# Side-chain changes in an antibody Fv directed at a glutaredoxin family protein

The target was a glutaredoxin family protein from *Macrococcus*.

Target sequence (residues unprefixed): MKELTLLVGNQCGLCNDAKIQIALAQEDADFAVHEININSDAALEEQYFMSIPVLLHNDVVIQEGHIDFVTILEYLSEN

Starting Fv (heavy chain H: and light chain L:, each numbered sequentially): VH: QVQLVQSGAEVKKPGASVKVSCKAFGYTFTDYFIHWVRQAPGQGLEWVGWILFYKGITNYAQKFQGRVTMTRDTSISTAYMELSRLRSDDTAVYYCARGSLKRPDLDIWGQGTMVTVSS VL: DIQMTQSPSSVSASVGDRVTIACRASESIRKYLNWYQQRPGKAPQLLIYAASSLQSGVPSRFSGSGSGTDFTLTINSLQPEDFATYYCQQGFNYPYTFGGGTKLEIK

Folding the sequences together gives this model.
Amino acid sequence: MKELTLLVGNQCGLCNDAKIQIALAQEDADFAVHEININSDAALEEQYFMSIPVLLHNDVVIQEGHIDFVTILEYLSEN
Amino acid sequence: QVQLVQSGAEVKKPGASVKVSCKAFGYTFTDYFIHWVRQAPGQGLEWVGWILFYKGITNYAQKFQGRVTMTRDTSISTAYMELSRLRSDDTAVYYCARGSLKRPDLDIWGQGTMVTVSS
Amino acid sequence: DIQMTQSPSSVSASVGDRVTIACRASESIRKYLNWYQQRPGKAPQLLIYAASSLQSGVPSRFSGSGSGTDFTLTINSLQPEDFATYYCQQGFNYPYTFGGGTKLEIK
Repeated sequence: MKELTLLVGNQCGLCNDAKIQIALAQEDADFAVHEININSDAALEEQYFMSIPVLLHNDVVIQEGHIDFVTILEYLSEN
Repeated sequence: QVQLVQSGAEVKKPGASVKVSCKAFGYTFTDYFIHWVRQAPGQGLEWVGWILFYKGITNYAQKFQGRVTMTRDTSISTAYMELSRLRSDDTAVYYCARGSLKRPDLDIWGQGTMVTVSS
Repeated sequence: DIQMTQSPSSVSASVGDRVTIACRASESIRKYLNWYQQRPGKAPQLLIYAASSLQSGVPSRFSGSGSGTDFTLTINSLQPEDFATYYCQQGFNYPYTFGGGTKLEIK
């Protein structure tokens, strides 16, 4: 089972949309998602505050900003 | 070429319902939102909501929640918007528009459907 | 809801002029700002997405800039077909909202 990381932040409407899209992708594929709130980590906040939400696999960005279930499924089918 | 073609103009009385169709031509829209945006005569644009064509999931502007229903028929590549309990300030041109799942812009628009609500 | 304020509400200009239209968001929308052109009696057409990215098929005389709350559409060397109404739209949060429009008229 692949494990993806979702970087989120406080008061982030796009992050809520990303969680919905991830749930939709999980209906069609087996993978886990680990959420990290960047506001609790100064280095992550510095790196990602303009980019959240960010979906990662092994430090490779799959998508940022507007995250969609189709891109997630395409990524998982190719990797 | 991808295009959206909408149903014809409607005249309704207050309290009635209207159902507008939006047929997609060209490639399938399984991986797209279909948005609905309205424009009152001489006025600006107002977002009504979207339907995710593949799953049929909807998201409505709060202003229309309880009065709008968006559906689709994947077999004929058609989205629908139904607005109930019409009132005169619902008079507008109603557009359907395509939105990518990856971007929030509306890149292809239907020609619009005029809905007139008058007593 | 995120309010989008456009200025000016109308502008008169001549063919060949350079025109600048402003759009301001009531809170940061980062780069999620789109511009549309609407000719009379027609549906809107996408010009610019993500604040500055030119949609395919749109002439290079159109450009967009800005991020956060303040955005600008610039039309260099106006052509007769550019006389239309222009709308900005934020795609950062629901409901998506539009500016009030800027009507560009021939002088």

All structures and outcomes were computational predictions, and none was confirmed by experiment.

## 1. L:G91L

L:G91L, in CDR-L3, gave a predicted gain and became the template. The starting Fv had no reliably modelled pose, whereas this variant placed the leucine at the fringe of L14 and H66. With so little contact, replacing glycine may have helped by stiffening the loop.

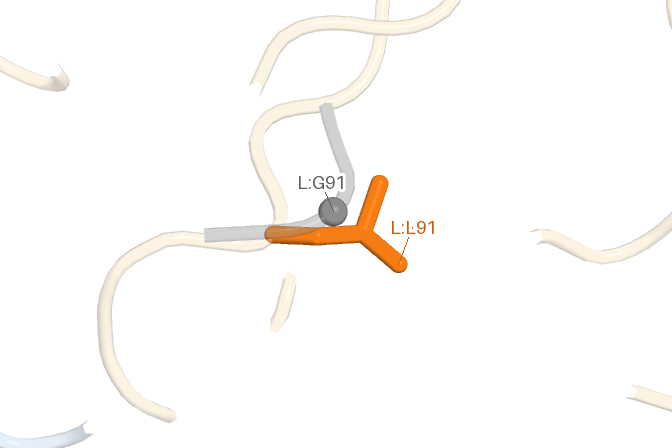
L:G91L, with the old side chain gray and the new orange; target residues, blue elsewhere, were too distant to draw. Dashes in these pictures mark polar contacts in a single prediction; the text counts only contacts that most of the models share.

## 2. L:Y32N/L:F92M

L:Y32N/L:F92M caused a large predicted loss. In the template, L:Y32 of CDR-L1 lay against L14 and H66, and L:F92 of CDR-L3 against L14. Without these two rings, the Fv could not be placed with confidence.

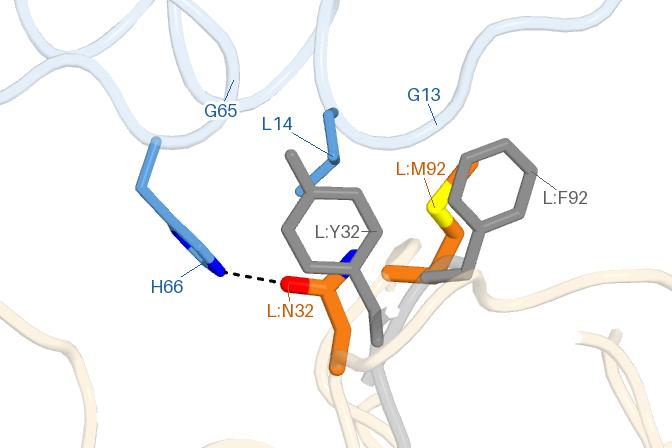
L:Y32N/L:F92M beside G13, L14, G65 and H66.

## 3. H:K55R/H:K102Y

A large predicted loss followed H:K55R/H:K102Y. H:K55, in CDR-H2, had formed a salt bridge with E27 and touched L24 and F69, while H:K102, in CDR-H3, had met D68 and hydrogen-bonded to T71. The pose became uncertain, perhaps through arginine's bulk or the charge removed beside D68.

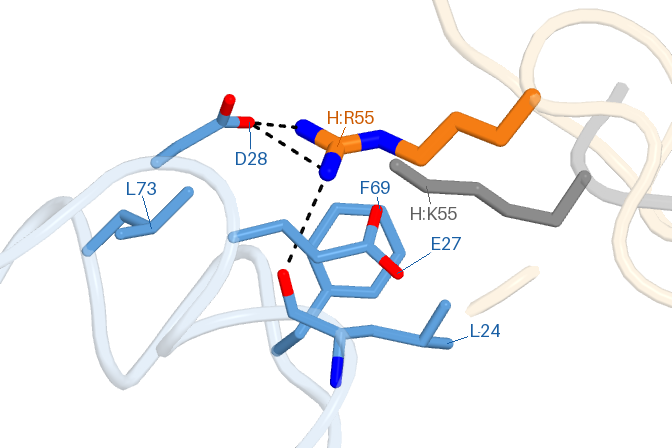
H:K55R with L24, E27, D28 and F69.

## 4. L:N93D

L:N93D produced a predicted gain and was kept. The CDR-L3 asparagine had grazed Q11 and G13, and aspartate grazed only G13, but the L:L91 backbone acquired a hydrogen bond to H66. The benefit may therefore have come indirectly, through the seating of the loop.

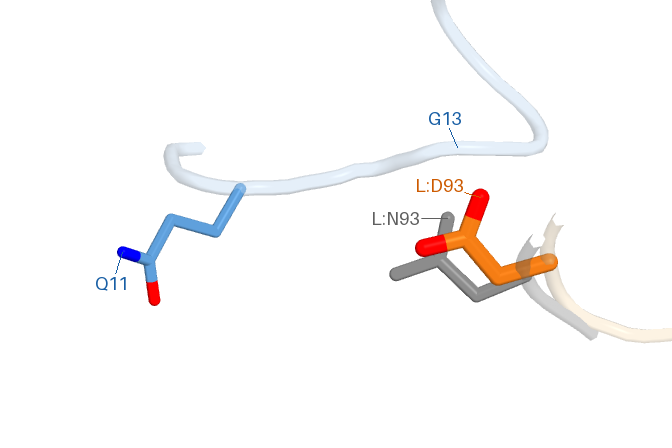
L:N93D near Q11 and G13.

## 5. L:R30F

With L:R30F, the predicted loss was large. This CDR-L1 arginine had hydrogen-bonded to the backbone of M50 and I52, whereas phenylalanine could only rest against them and F49. New contacts formed nearby, but the H:K55–D28 salt bridge and L:L91–H66 bond disappeared. The target's backbone here probably needed a hydrogen-bond donor.

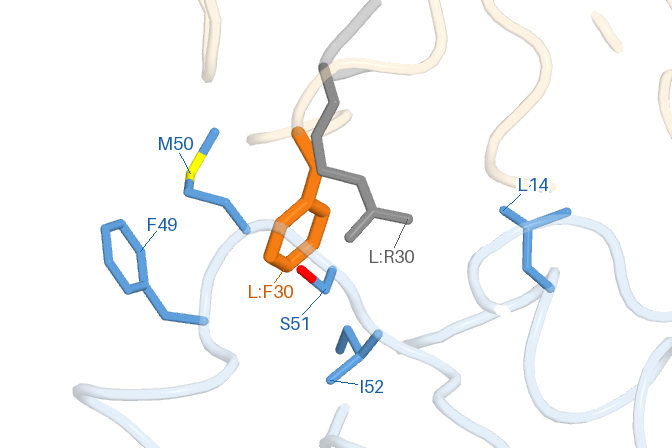
L:R30F against F49, M50 and I52.

## 6. H:L52Y/H:N59S

H:L52Y/H:N59S, both in CDR-H2, brought a large predicted loss. H:L52 had lightly touched Q21, L24 and F69, and H:N59 had made no consistent contact. Tyrosine may have been too bulky, although these sparse contacts did not explain why the pose became unreliable.

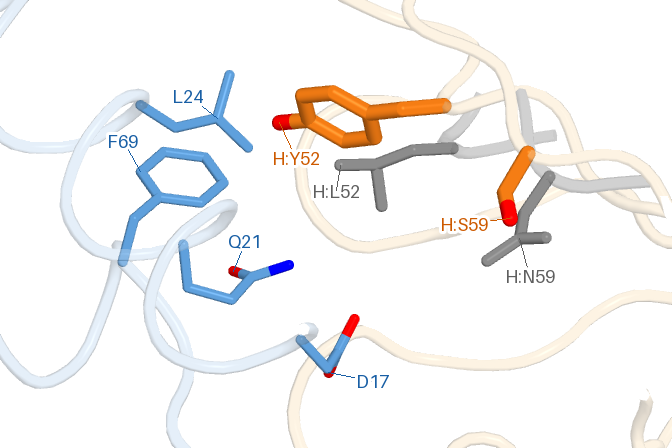
H:L52Y/H:N59S near Q21, L24 and F69.

## 7. H:L101N/L:Y94K

The variant H:L101N/L:Y94K suffered a large predicted loss and had no dependable pose. H:L101, in CDR-H3, had covered D68, F69 and V70, while L:Y94, in CDR-L3, had hydrogen-bonded to D17. Polar asparagine plausibly suited the mostly nonpolar patch poorly, but either change could have been responsible.

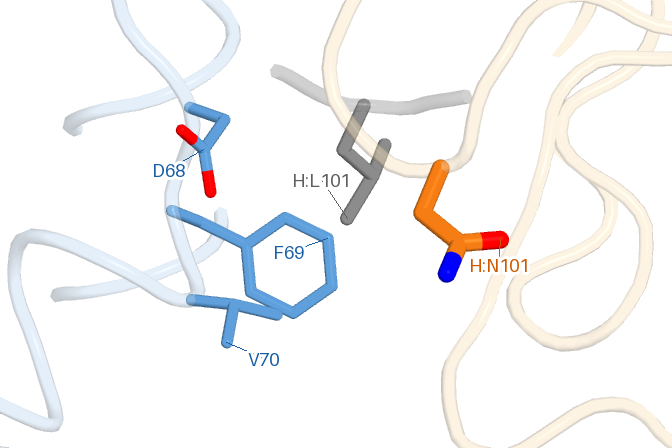
H:L101N laid onto the template's pose, with D68, F69 and V70.

## 8. L:D93K

L:D93K alone led to a large predicted loss. Although aspartate had only brushed G13, lysine left the complex poorly defined. Together with variant 4, this suggested a preference for a short acidic residue that direct contacts did not explain.

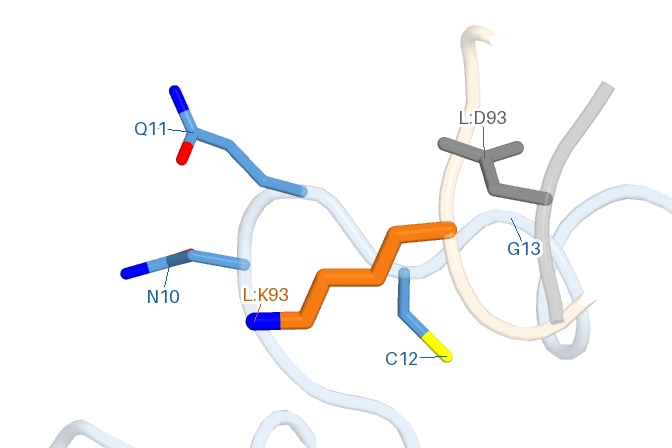
L:D93K beside N10, Q11, C12 and G13.

## 9. H:P104K/L:L91A

H:P104K/L:L91A yielded a predicted gain, and both changes entered the template. In CDR-H3, lysine preserved proline's contact with H66 and added a salt bridge to D17. L:A91 lost the backbone bond to H66 and just reached L14. Heavy-chain packing on I20 and L24 increased, while some contacts elsewhere lapsed. The charge pair was a plausible cause, though never isolated.

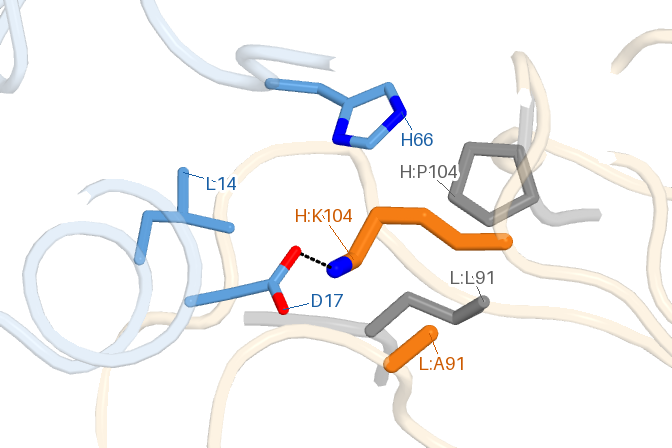
H:P104K/L:L91A with L14, D17 and H66.

## 10. L:Y32N

L:Y32N left the prediction essentially unchanged and was not adopted. Asparagine retained contact with L14 but gave up tyrosine's packing and hydrogen bond at H66, which thus appeared dispensable in this template.

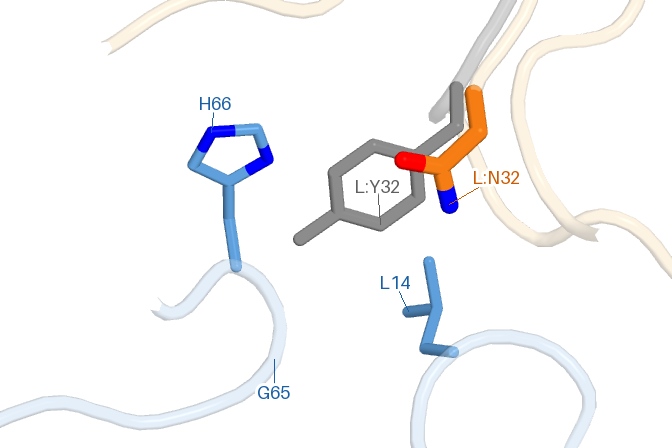
L:Y32N beside L14, G65 and H66.

## 11. L:F92T/L:D93Y

A large predicted loss accompanied L:F92T/L:D93Y. L:F92 had covered G13 and L14, sharing a main-chain hydrogen bond with the latter, and L:D93 by now hydrogen-bonded to N16. Shrinking one residue while enlarging and neutralizing its neighbour left no trustworthy pose.

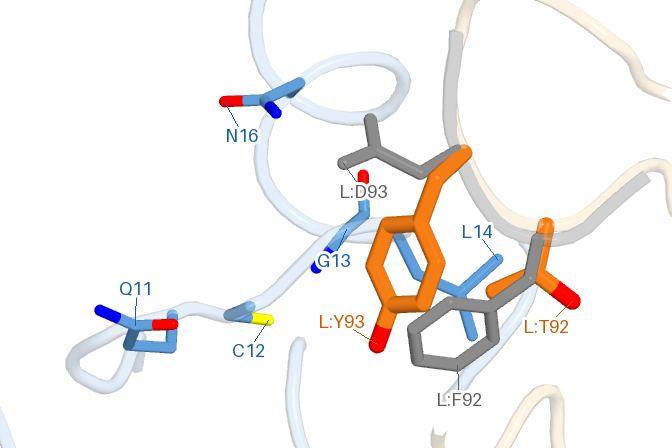
L:F92T/L:D93Y laid onto the template's pose, with G13, L14 and N16.

## 12. H:L52F/L:D93S

H:L52F/L:D93S resulted in a large predicted loss. Phenylalanine met L24 and F69 as leucine had, but H:F33 lost contact with L24. Serine stayed against G13 without bonding to N16. Crowding near L24, removal of the aspartate, or both may have been responsible.

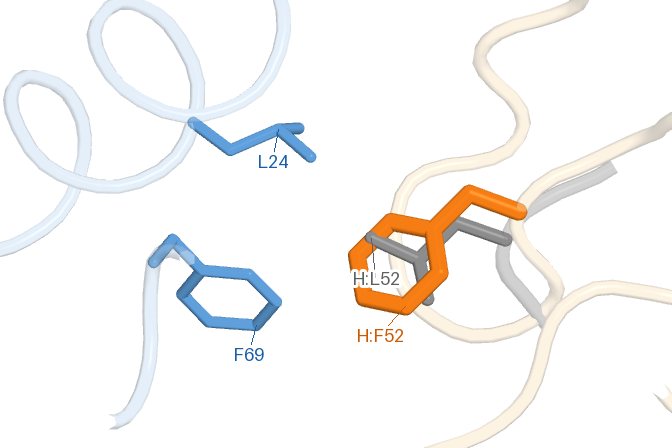
H:L52F against L24 and F69.

## 13. L:F92M

Tried by itself, L:F92M gave a large predicted loss. Methionine kept the packing and main-chain bond at L14 but no longer covered G13, and CDR-H3 contacts shifted. A flat ring probably fitted better over the backbone that glycine leaves exposed, which may also have mattered in variant 2.

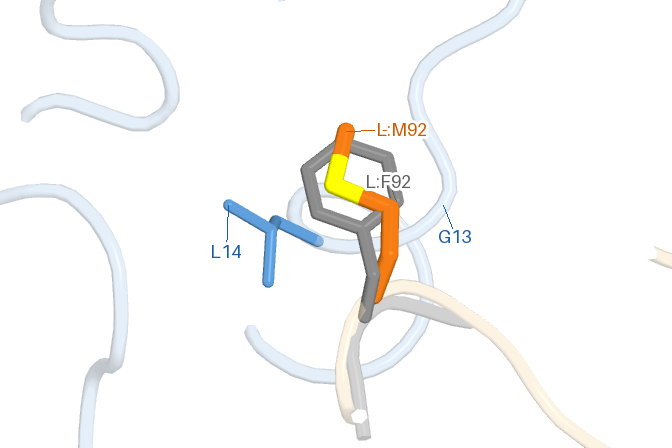
L:F92M with G13 and L14.

## 14. H:L101E/L:Y32G

For H:L101E/L:Y32G, the predicted loss was large and the pose indeterminate. Leucine had rested on F69 and V70, and tyrosine on L14 and H66. Glutamate would bring charge to a nonpolar patch beside acidic D68, a likely penalty, although glycine also removed a whole side chain.

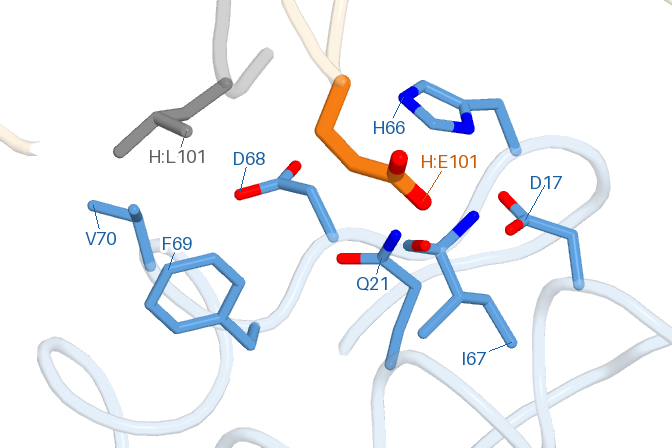
H:L101E laid onto the template's pose, near D68, F69 and V70.

## 15. H:K104G/L:D93N

H:K104G/L:D93N incurred a large predicted loss. Glycine abolished the salt bridge to D17 and scarcely reached H66, while asparagine kept G13 but lost the bond to N16. New H:K102 bonds to D68 and T71 apparently could not compensate.

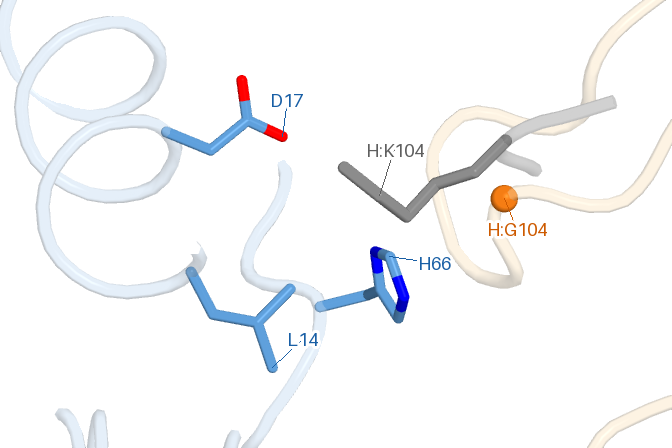
H:K104G with L14, D17 and H66.

## 16. L:R30H

L:R30H produced a large predicted loss. Arginine had donated a hydrogen bond to the I52 backbone, whereas histidine made no lasting contact. As with phenylalanine, the shorter ring probably lacked arginine's combination of reach and donor groups.

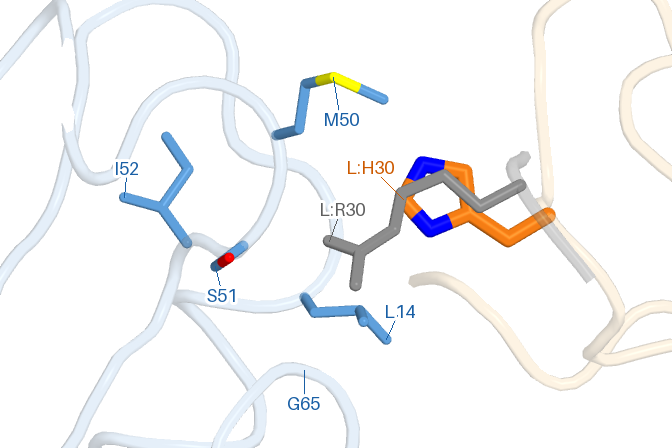
L:R30H near M50, S51 and I52.

## 17. H:F33Y/L:K31N

A predicted gain made H:F33Y/L:K31N the template. In CDR-H1, phenylalanine's packing on L24 gave way to a tyrosine hydrogen bond with Q21, and H:K102 switched its salt bridge from E74 to D68. Neither L:K31 nor L:N31, in CDR-L1, steadily touched the target, but the two changes were not tested separately.

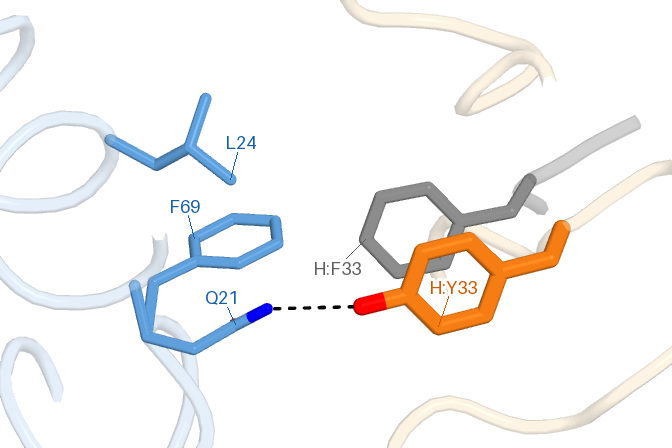
H:F33Y with Q21, L24 and F69.

## 18. H:I57V/L:F92Y

H:I57V/L:F92Y gave a predicted gain and was retained. Valine in CDR-H2 met L24 as isoleucine had, and tyrosine preserved phenylalanine's contacts with G13 and L14. These unchanged contacts did not explain the gain.

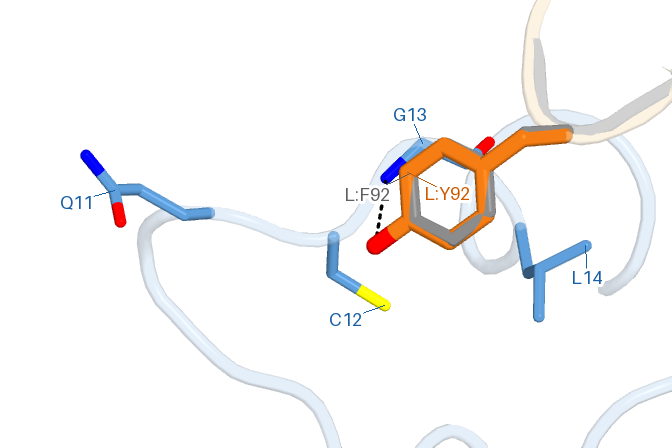
L:F92Y beside Q11, C12, G13 and L14.

## The resulting design and the target's preferences

Variant 18 was the best overall, with a confidently modelled interface and a large predicted gain over the start. It carried H:F33Y/H:I57V/H:P104K and L:K31N/L:G91A/L:F92Y/L:N93D.

Final sequence: VH: QVQLVQSGAEVKKPGASVKVSCKAFGYTFTDYYIHWVRQAPGQGLEWVGWILFYKGVTNYAQKFQGRVTMTRDTSISTAYMELSRLRSDDTAVYYCARGSLKRKDLDIWGQGTMVTVSS VL: DIQMTQSPSSVSASVGDRVTIACRASESIRNYLNWYQQRPGKAPQLLIYAASSLQSGVPSRFSGSGSGTDFTLTINSLQPEDFATYYCQQAYDYPYTFGGGTKLEIK

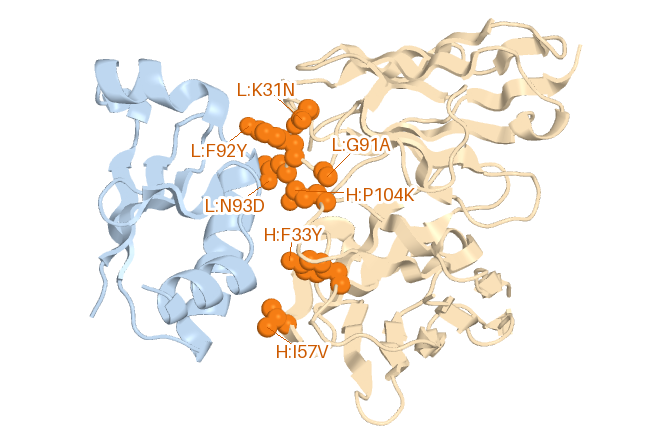
The final complex, with the target pale blue, the binder pale orange and the changed side chains as orange spheres.

The predictions most clearly favored three features, each tested by single changes: an aromatic ring at L:92 over G13 and L14, aspartate at L:93 near N16, and arginine at L:30 reaching the M50 and I52 backbone.

Paired changes gave less direct support to aliphatic residues at H:52, H:57 and H:101 against L24, F69 and V70. They likewise pointed to lysines facing the target's acids (H:55 at E27 and D28, H:102 at D68, H:104 at D17), and to tyrosines at H:33 and L:94 bonding to Q21 and D17. H:W50 lay against I20 but was never varied, while L:32 tolerated asparagine.

The predictions disfavored removing the ring at L:92, reversing the charge at L:93 and replacing L:R30 with a ring. Less certainly, they also argued against aromatic bulk at H:52 and polar side chains at H:101.